The target is a bacterial protein containing a pyruvate/ketoisovalerate oxidoreductase catalytic domain, with the sequence: MRELRFHGRGGQGTVVASKLLAVALFREGRQVQSFPAFGVERRGAPVTAFLRVSDAPILLRCEIIEPDDLVILDATLLGATDVTAGLKPGGSILINAERPPDAYPDLSRRFRVATVDASGIAQRFGLGSKTQPIVNTAVLGALALTTELVTLDSVCDAIREEVPHQAEANVSAARAAAEAVQRAAEPTLLHV

The starting design is a minibinder of 64 residues: MAVRRVGEGRYYVLERLPDGRYMLYFVASRKVPEEDFAELEPEDVEKLRRSGISAEQLDEFLNF

Here is the predicted structure of the unmutated complex.
């Protein structure tokens, strides 16, 4: 079983991102559970969502305390809260950010960091507003590449199935993000 | 525990937490056996709202 935790802010499509990933994984024959952390929403407040994926029935009903992977839809959360709490050693982190992974040296020492400018991509494809782009589909495109949990094609098919407006723009954003995502070098290949 | 089917192998499952709050799960599986569940009712949605879920978050999670 693999457990993912999503961190964003209200209005960024954090909850929808976890549900779209669930649909993509289900299209590949996986068993999936997706749910938000329920709580009082405040303007600009942190939003958390969870996903579990397995080849066996998922009987757990609790929040994810020790994720295998993190998805950070808003990089300002890295300074505001400890979003890495409980992340397993060597776990992966995908950050919506313009900067490359080496801009996050403390995280990159402990975790497999990847970055993608999903906000710039979403703006380019007209997703959401200029000041509040909707980044969730672009982030999922990058996530397919960095985790290999799901194929990019399954993410795109899930978007076409589930997203009622601008489905093709969202697919284009997911594909662009998968091409643009920057990953930290794997330690075994770079220590010569 | 209440269930809402939204497609082949896709369900919303309403469950009460030990602290008395309610949670809603999206479950996607071709192998999950159905338990004996009541259909989700409008009053079940209100239980989620009283558990601190905003109307916007709940609407976003239940619909796209």
């Amino acid at each position: 079983m693999r457990e993912l935790r999503f961190h964003g802010r209200g209005g960024q499509g954090t909850v929808v991102a976890s549900k779209l990933l669930a649909v993509a994984l289900f299209r590949e024959g996986r068993q999936v559970q997706s749910f938000p952390a329920f709580g009082v929403e405040r303007r600009g407040a942190p939003v958390t969502a969870f996903l579990r994926v397995s080849d066996a029935p998922i009987l757990l009903r609790c929040e994810i305390i020790e994720p295998d992977d993190l998805v950070i839809l808003d990089a300002t959360l890295l300074g505001a809260t400890d979003v890495t709490a409980g992340l397993k050693p060597g776990g992966s982190i995908l950050i919506n950010a313009e900067r490359p992974p080496d801009a996050y040296p403390d995280l990159s020492r402990r975790f497999r960091v990847a970055t993608v400018d999903a906000s710039g991509i979403a703006q380019r494809f007209g997703l959401g507003s200029k000041t509040q782009p909707i980044v969730n589909t672009a982030v999922l495109g990058a996530l397919a590449l960095t985790t290999e949990l799901v194929t990019l094609d399954s993410v795109c098919d899930a978007i076409r199935e589930e997203v009622p407006h601008q489905a093709e723009a969202n697919v284009s954003a997911a594909r662009a993000a998968a091409e643009a995502v920057q990953r930290a070098a794997e330690p075994t290949l770079l220590h010569v | 525990m209440a269930v809402r089917r939204v497609g082949e192998g896709r369900y919303y499952v309403l469950e009460r937490l030990p602290d008395g709050r309610y949670m809603l799960y999206f479950v996607a599986s071709r192998k999950v056996p159905e338990e004996d569940f009541a259909e989700l009712e409008p009053e079940d949605v209100e239980k989620l709202r009283r558990s601190g879920i905003s109307a916007e978050q709940l609407d976003e999670f239940l619909n796209f």

All structures and binding effects described here are computed, and none was measured in an experiment.

The site centres on a target strand running from Q31 to P36. The binder's third strand pairs with it, with backbone hydrogen bonds from binder F26 to target S34 and from binder A28 to target V32. A neighbouring target helix presents V15, V16, K19, L20, A22, V23 and the target's own F26, and binder F61 and F64 cover part of it. Target loops add F38, E41 and R61, while another helix supplies the acidic pair E161 and E162.

The first step combines the binder mutations R10F and S29I, and predicted binding is about the same. On the second strand, R10 forms salt bridges with target E161 and E162 and lies against target F26. Phenylalanine gives up the salt bridges, keeps the F26 contact and reaches target V23. On the third strand, isoleucine cannot make the hydrogen bond that S29 forms with target Q31. New nonpolar contact may offset the lost polar interactions, but the two mutations cannot be judged separately. Neither is kept.

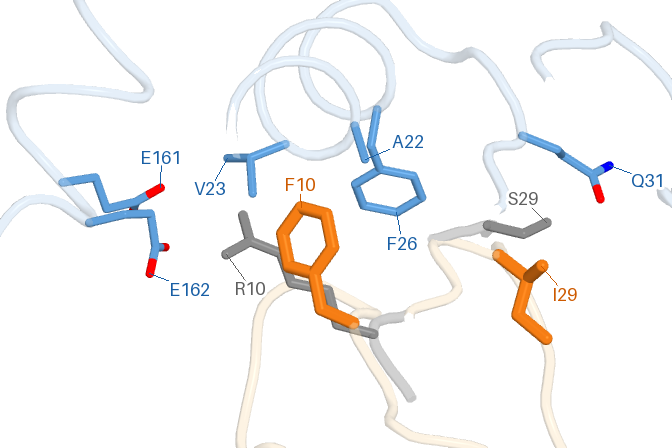
R10F and S29I near target V23, F26, Q31, E161 and E162, with old side chains in gray, new ones in orange and target residues in blue. Only one of the repeated predictions is pictured each time, with dashes for its possible hydrogen bonds; the text follows the consensus of the predictions, so the two can differ.

G9A, in a binder loop, brings a predicted loss. The glycine only grazes target F26, and the alanine variant cannot be placed reliably on the target, so contacts offer no explanation. The loop may need a backbone conformation that glycine adopts more easily. G9 stays.

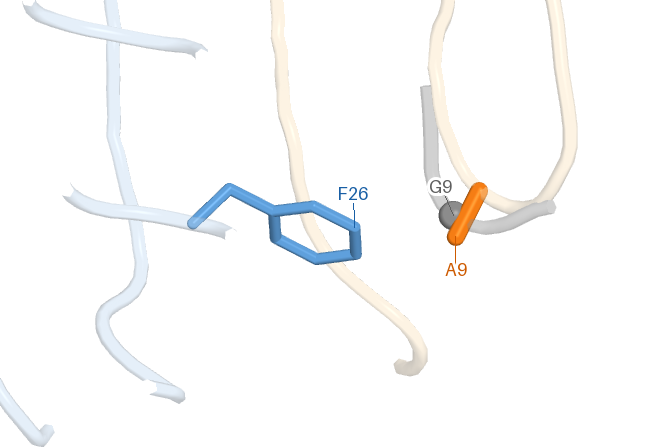
Binder G9A beside target F26.

With F26D and G52Y together, the binder is predicted to bind far more weakly. Binder F26 nestles among target K19, A22, V23 and S34, while G52, in a loop, makes a backbone hydrogen bond with target V40. The variant has no dependable bound structure. Burying aspartate against a largely nonpolar surface is likely to be costly, although tyrosine could also strain the loop. Both mutations are discarded.

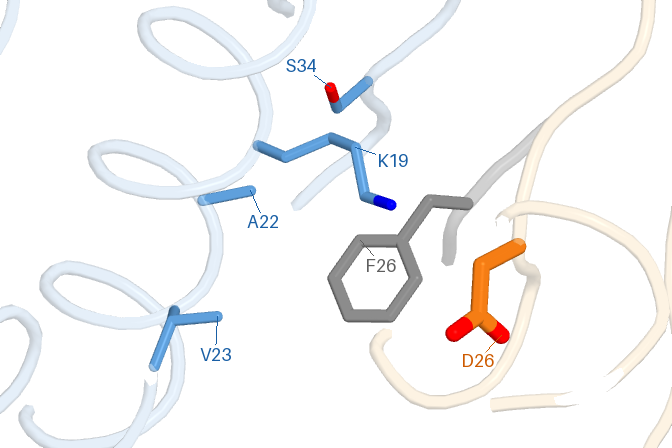
Binder F26D among target K19, A22, V23 and S34.

The next step, L24F on the third strand, gives a predicted loss. Leucine makes only glancing contact with target F35, P36 and F38, and the position of the mutated binder is uncertain. The larger, stiffer ring may crowd the interface or disturb the binder's own packing. The starting design remains the best so far.

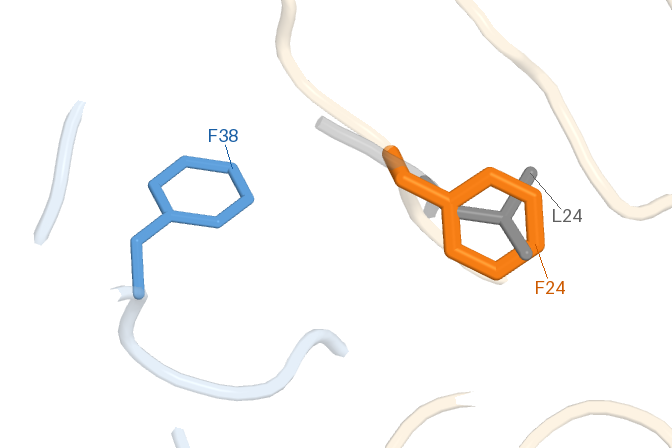
Binder L24F near target F38.

Further along that strand, A28Y yields a design predicted to bind more weakly. Alanine rests against target F26 while its backbone pairs with target V32. No trustworthy arrangement emerges for the tyrosine variant, but a reasonable inference is that a ring does not fit where the two backbones come so close. Alanine is retained.

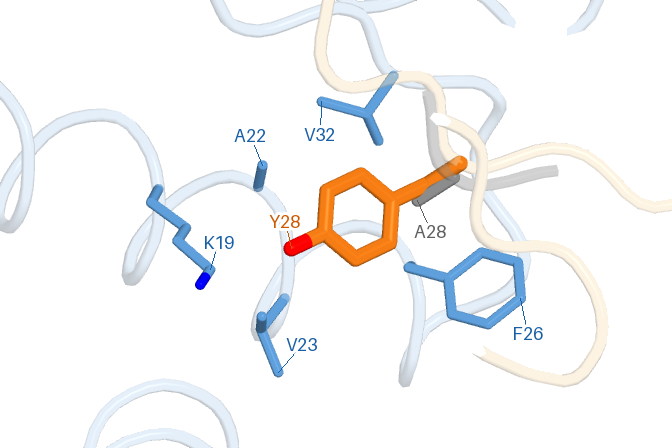
Binder A28Y with target K19, A22, V23, F26 and V32.

Pairing S29K with K31R leaves predicted binding essentially unchanged. Lysine at binder position 29 loses the hydrogen bond to target Q31 and merely brushes target F26. In the following loop, K31 has a faint contact with Q31, whereas arginine finds no lasting partner. The backbone bond from binder A28 to target V32 and the salt bridge from binder R10 to target E161 also disappear, perhaps offset by a new backbone hydrogen bond from binder N63 to target K19. The pair is not carried forward.

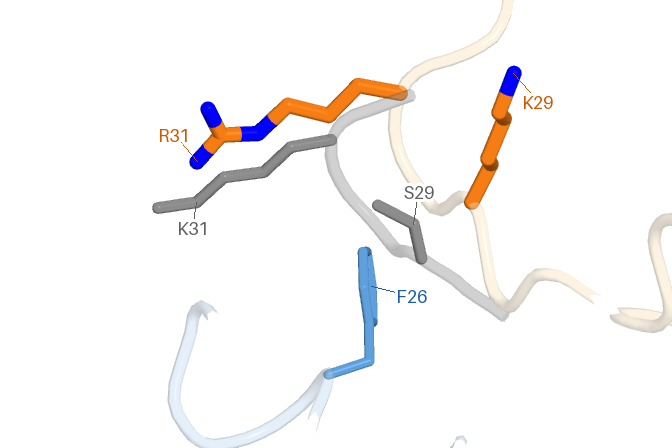
Binder S29K and K31R near target F26, with the old binder laid onto the new pose.

F26Q and S29Y together produce a large predicted loss. They remove both the binder ring that sits against the target helix and the serine that bonds to target Q31, and how the variant would dock is unclear. Glutamine is neutral but still polar, so it probably suits target A22 and V23 poorly. The tyrosine may share the blame, and both are dropped.

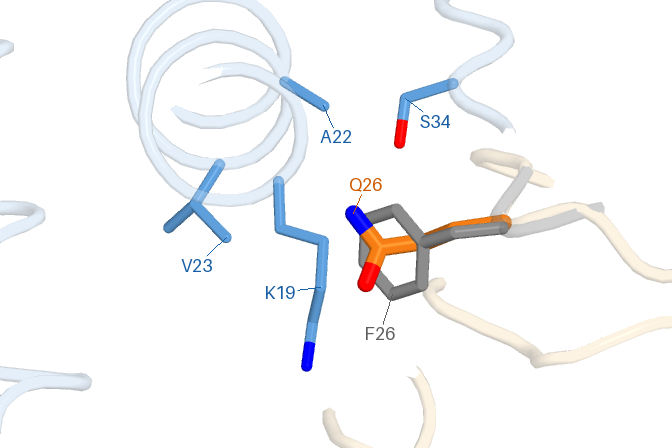
Binder F26Q among target K19, A22, V23 and S34.

For A28E, the outcome is a predicted loss. The methyl group beside target F26 becomes a longer, charged side chain, and again no reliable complex results. Tyrosine and glutamate differ greatly in chemistry but are both larger than alanine, which suggests that space is limited here. Binder A28 stays.

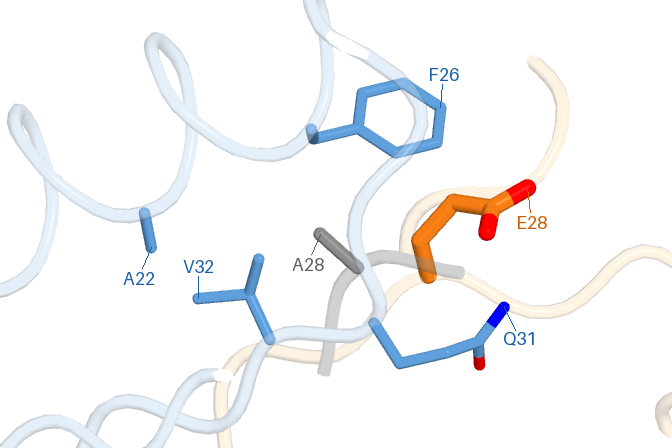
Binder A28E with target A22, F26, Q31 and V32.

S54N makes no appreciable difference to predicted binding. Serine and asparagine at this binder loop position both lie against target E41, and no other contact changes. Either small polar residue seems adequate, and the serine is left in place.

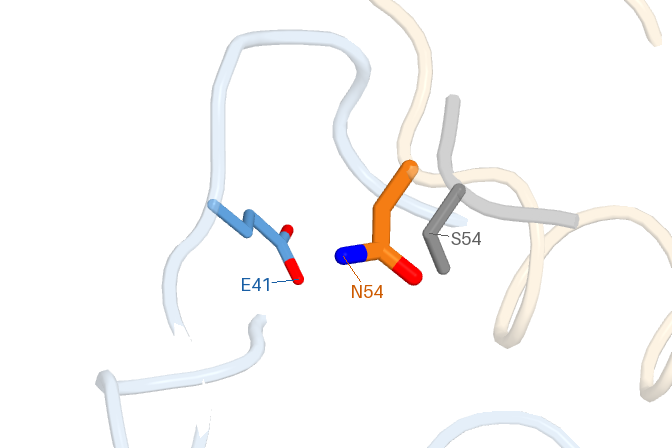
Binder S54N beside target E41.

With F26M alone, the binder is predicted to bind more weakly. Methionine is hydrophobic, yet this variant also lacks a well-defined placement. As the only mutation to isolate binder position 26, it suggests that nonpolar character is not enough: a flat, rigid ring probably covers target K19, A22 and V23 better than a flexible chain. The starting design is still the best so far.

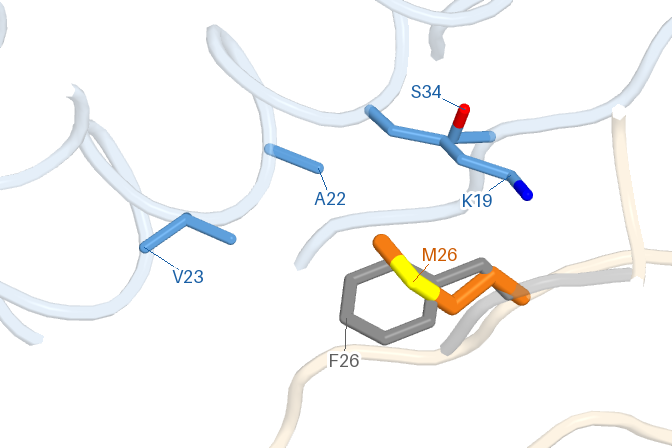
Binder F26M among target K19, A22, V23 and S34.

K31D reverses a charge in the loop after the third strand and brings a large predicted gain. Where lysine hardly reaches target Q31, aspartate forms a hydrogen bond with it. A carboxylate is a good acceptor for a glutamine amide, and a short side chain loses little freedom on binding. Elsewhere, binder Q57 meets target V47 and binder R30 eases away from target F26, so the new bond may be only part of the explanation. The K31D variant becomes the best design so far.

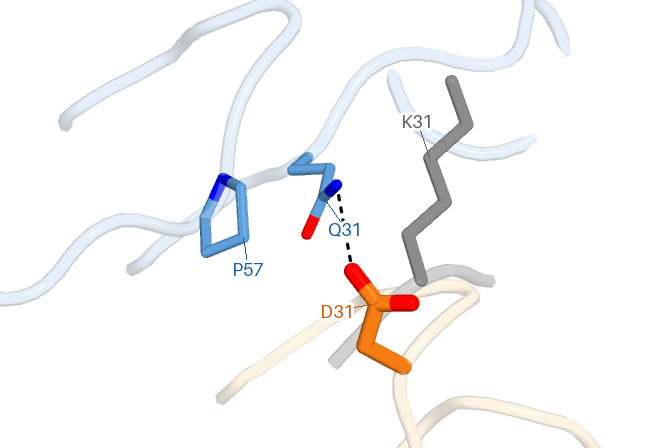
Binder K31D with target Q31 and P57.

When Y25F and I53Y are added, the design is predicted to bind more tightly. On the third strand, F25 keeps the tyrosine's contacts with target Q33, F35 and R61, but without a hydroxyl it loses the hydrogen bond to the R61 backbone. In the binder loop, I53 touches target P36 and F38, and the broader tyrosine extends to A37 as well.

Other binder residues adjust: V13 meets target R61, M23 reaches target C62, Q57 exchanges its contact with target V47 for a hydrogen bond to the A37 backbone, and E15 loses its salt bridge to R61. Wider packing plausibly outweighs the lost interactions, though neither mutation can take the credit alone. Both are carried forward with K31D.

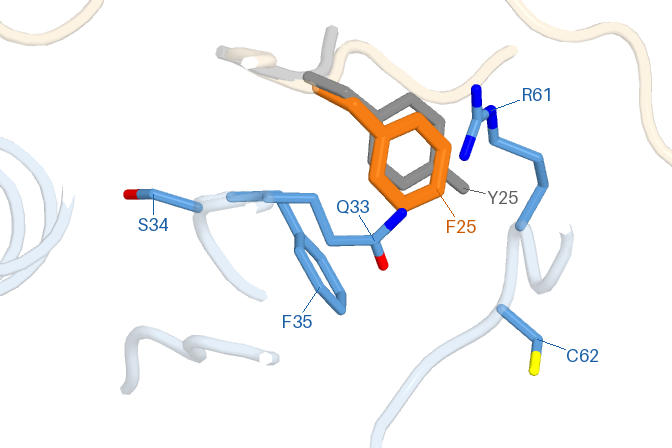
Binder Y25F with target Q33, S34, F35, R61 and C62.

E15M with Q57F leads to a large predicted loss against this design. On the second strand, methionine lies against target R61 as glutamate does, but offers no complementary charge. In the second helix, phenylalanine keeps glutamine's contact with target P36 and adds V15, E41 and V47, at the cost of the hydrogen bond to the A37 backbone. Binder V13 also leaves target R61. Touching more residues is evidently no guarantee of improvement, and the lost bond or charge may matter more. Neither mutation is kept.

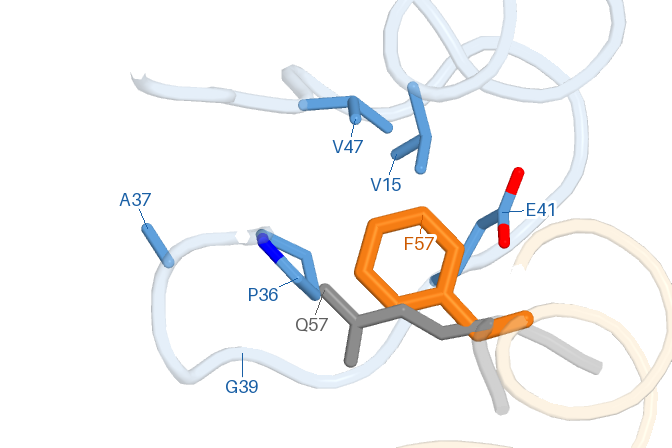
Binder Q57F with target V15, P36, A37, G39, E41 and V47.

The binder loop mutations E8K and R30P give a design predicted to bind more weakly. Position 8 only skims target F26 with either side chain. Binder R30 lightly touches target F26, G29 and Q31, whereas proline settles against F26, and the contact between binder V13 and target R61 is lost. Proline's constrained backbone or the charge reversal could be responsible. Both are set aside.

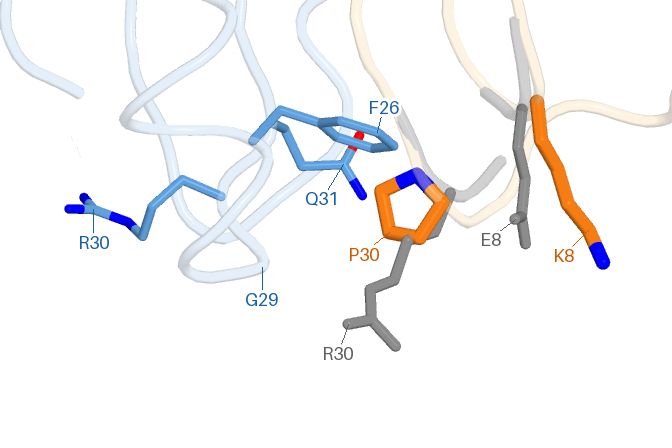
Binder R30P and E8K near target F26, G29, R30 and Q31.

R49L, in the binder's first helix, leaves predicted binding about level. Neither side chain has a persistent contact with the target, which fits the neutral result. Elsewhere, binder E60 picks up target V15 and binder F26 loses target V23. The arginine stays.

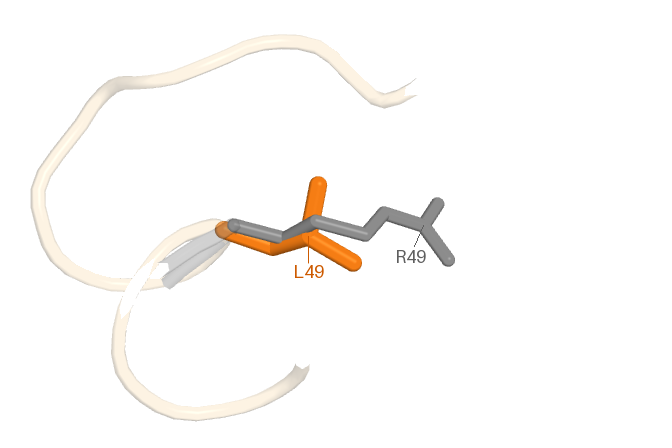
Binder R49L, with no target residue close enough to be drawn.

P33N, in the binder loop that carries D31, results in a predicted loss. Neither proline nor asparagine engages the target consistently, so direct contacts do not explain it. Binder R30 returns to target F26 while binder V13 leaves target R61, hinting that proline's rigidity helps position the interface. P33 is retained.

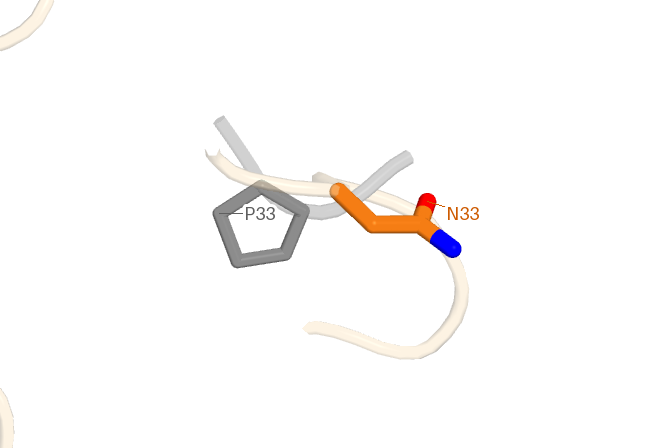
Binder P33N, with no target residue near enough to show.

The best design overall carries Y25F, K31D and I53Y. Its interface is modelled with confidence, and it is predicted to bind far more tightly than the starting design. Its sequence is: MAVRRVGEGRYYVLERLPDGRYMLFFVASRDVPEEDFAELEPEDVEKLRRSGYSAEQLDEFLNF

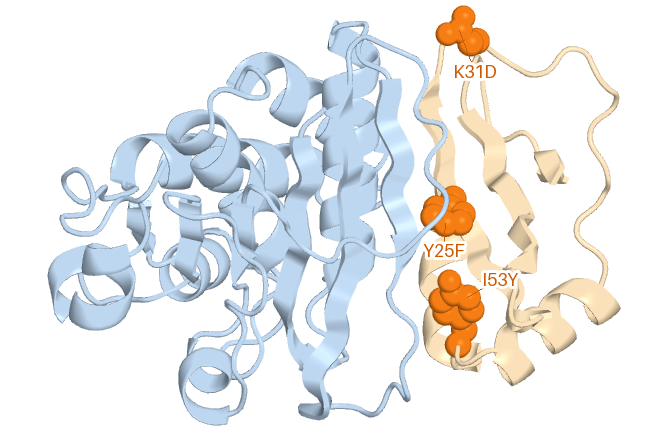
The whole final complex, with the target in pale blue, the binder in pale orange and the side chains that differ from the start as orange spheres.

For this target, the predictions favor a binder strand that pairs with the backbone of target V32 and S34, with phenylalanine at binder position 26 and a small residue such as alanine at 28. Hydrophobic side chains surround this pairing. Binder M23 and F25 cover target F35, binder Y53 spans target P36 to F38, and binder F61 and F64 lie against the helix bearing target K19. The support for F25 and Y53 is joint, and that for M23, F61 and F64 comes from modelled contacts alone.

At the edges, the predictions favor well-placed polar groups. The clearest case is aspartate at binder position 31, hydrogen bonded to target Q31. Glutamine at 57 and glutamate at 15 appear worth keeping, although they are replaced only together, while binder positions 10, 29, 49 and 54 show some tolerance. The changes to avoid are polar or flexible replacements for binder F26, added bulk at 24 or 28, the combination of E8K and R30P, and removal of G9 or P33, which may shape the binding surface while making little or no contact themselves.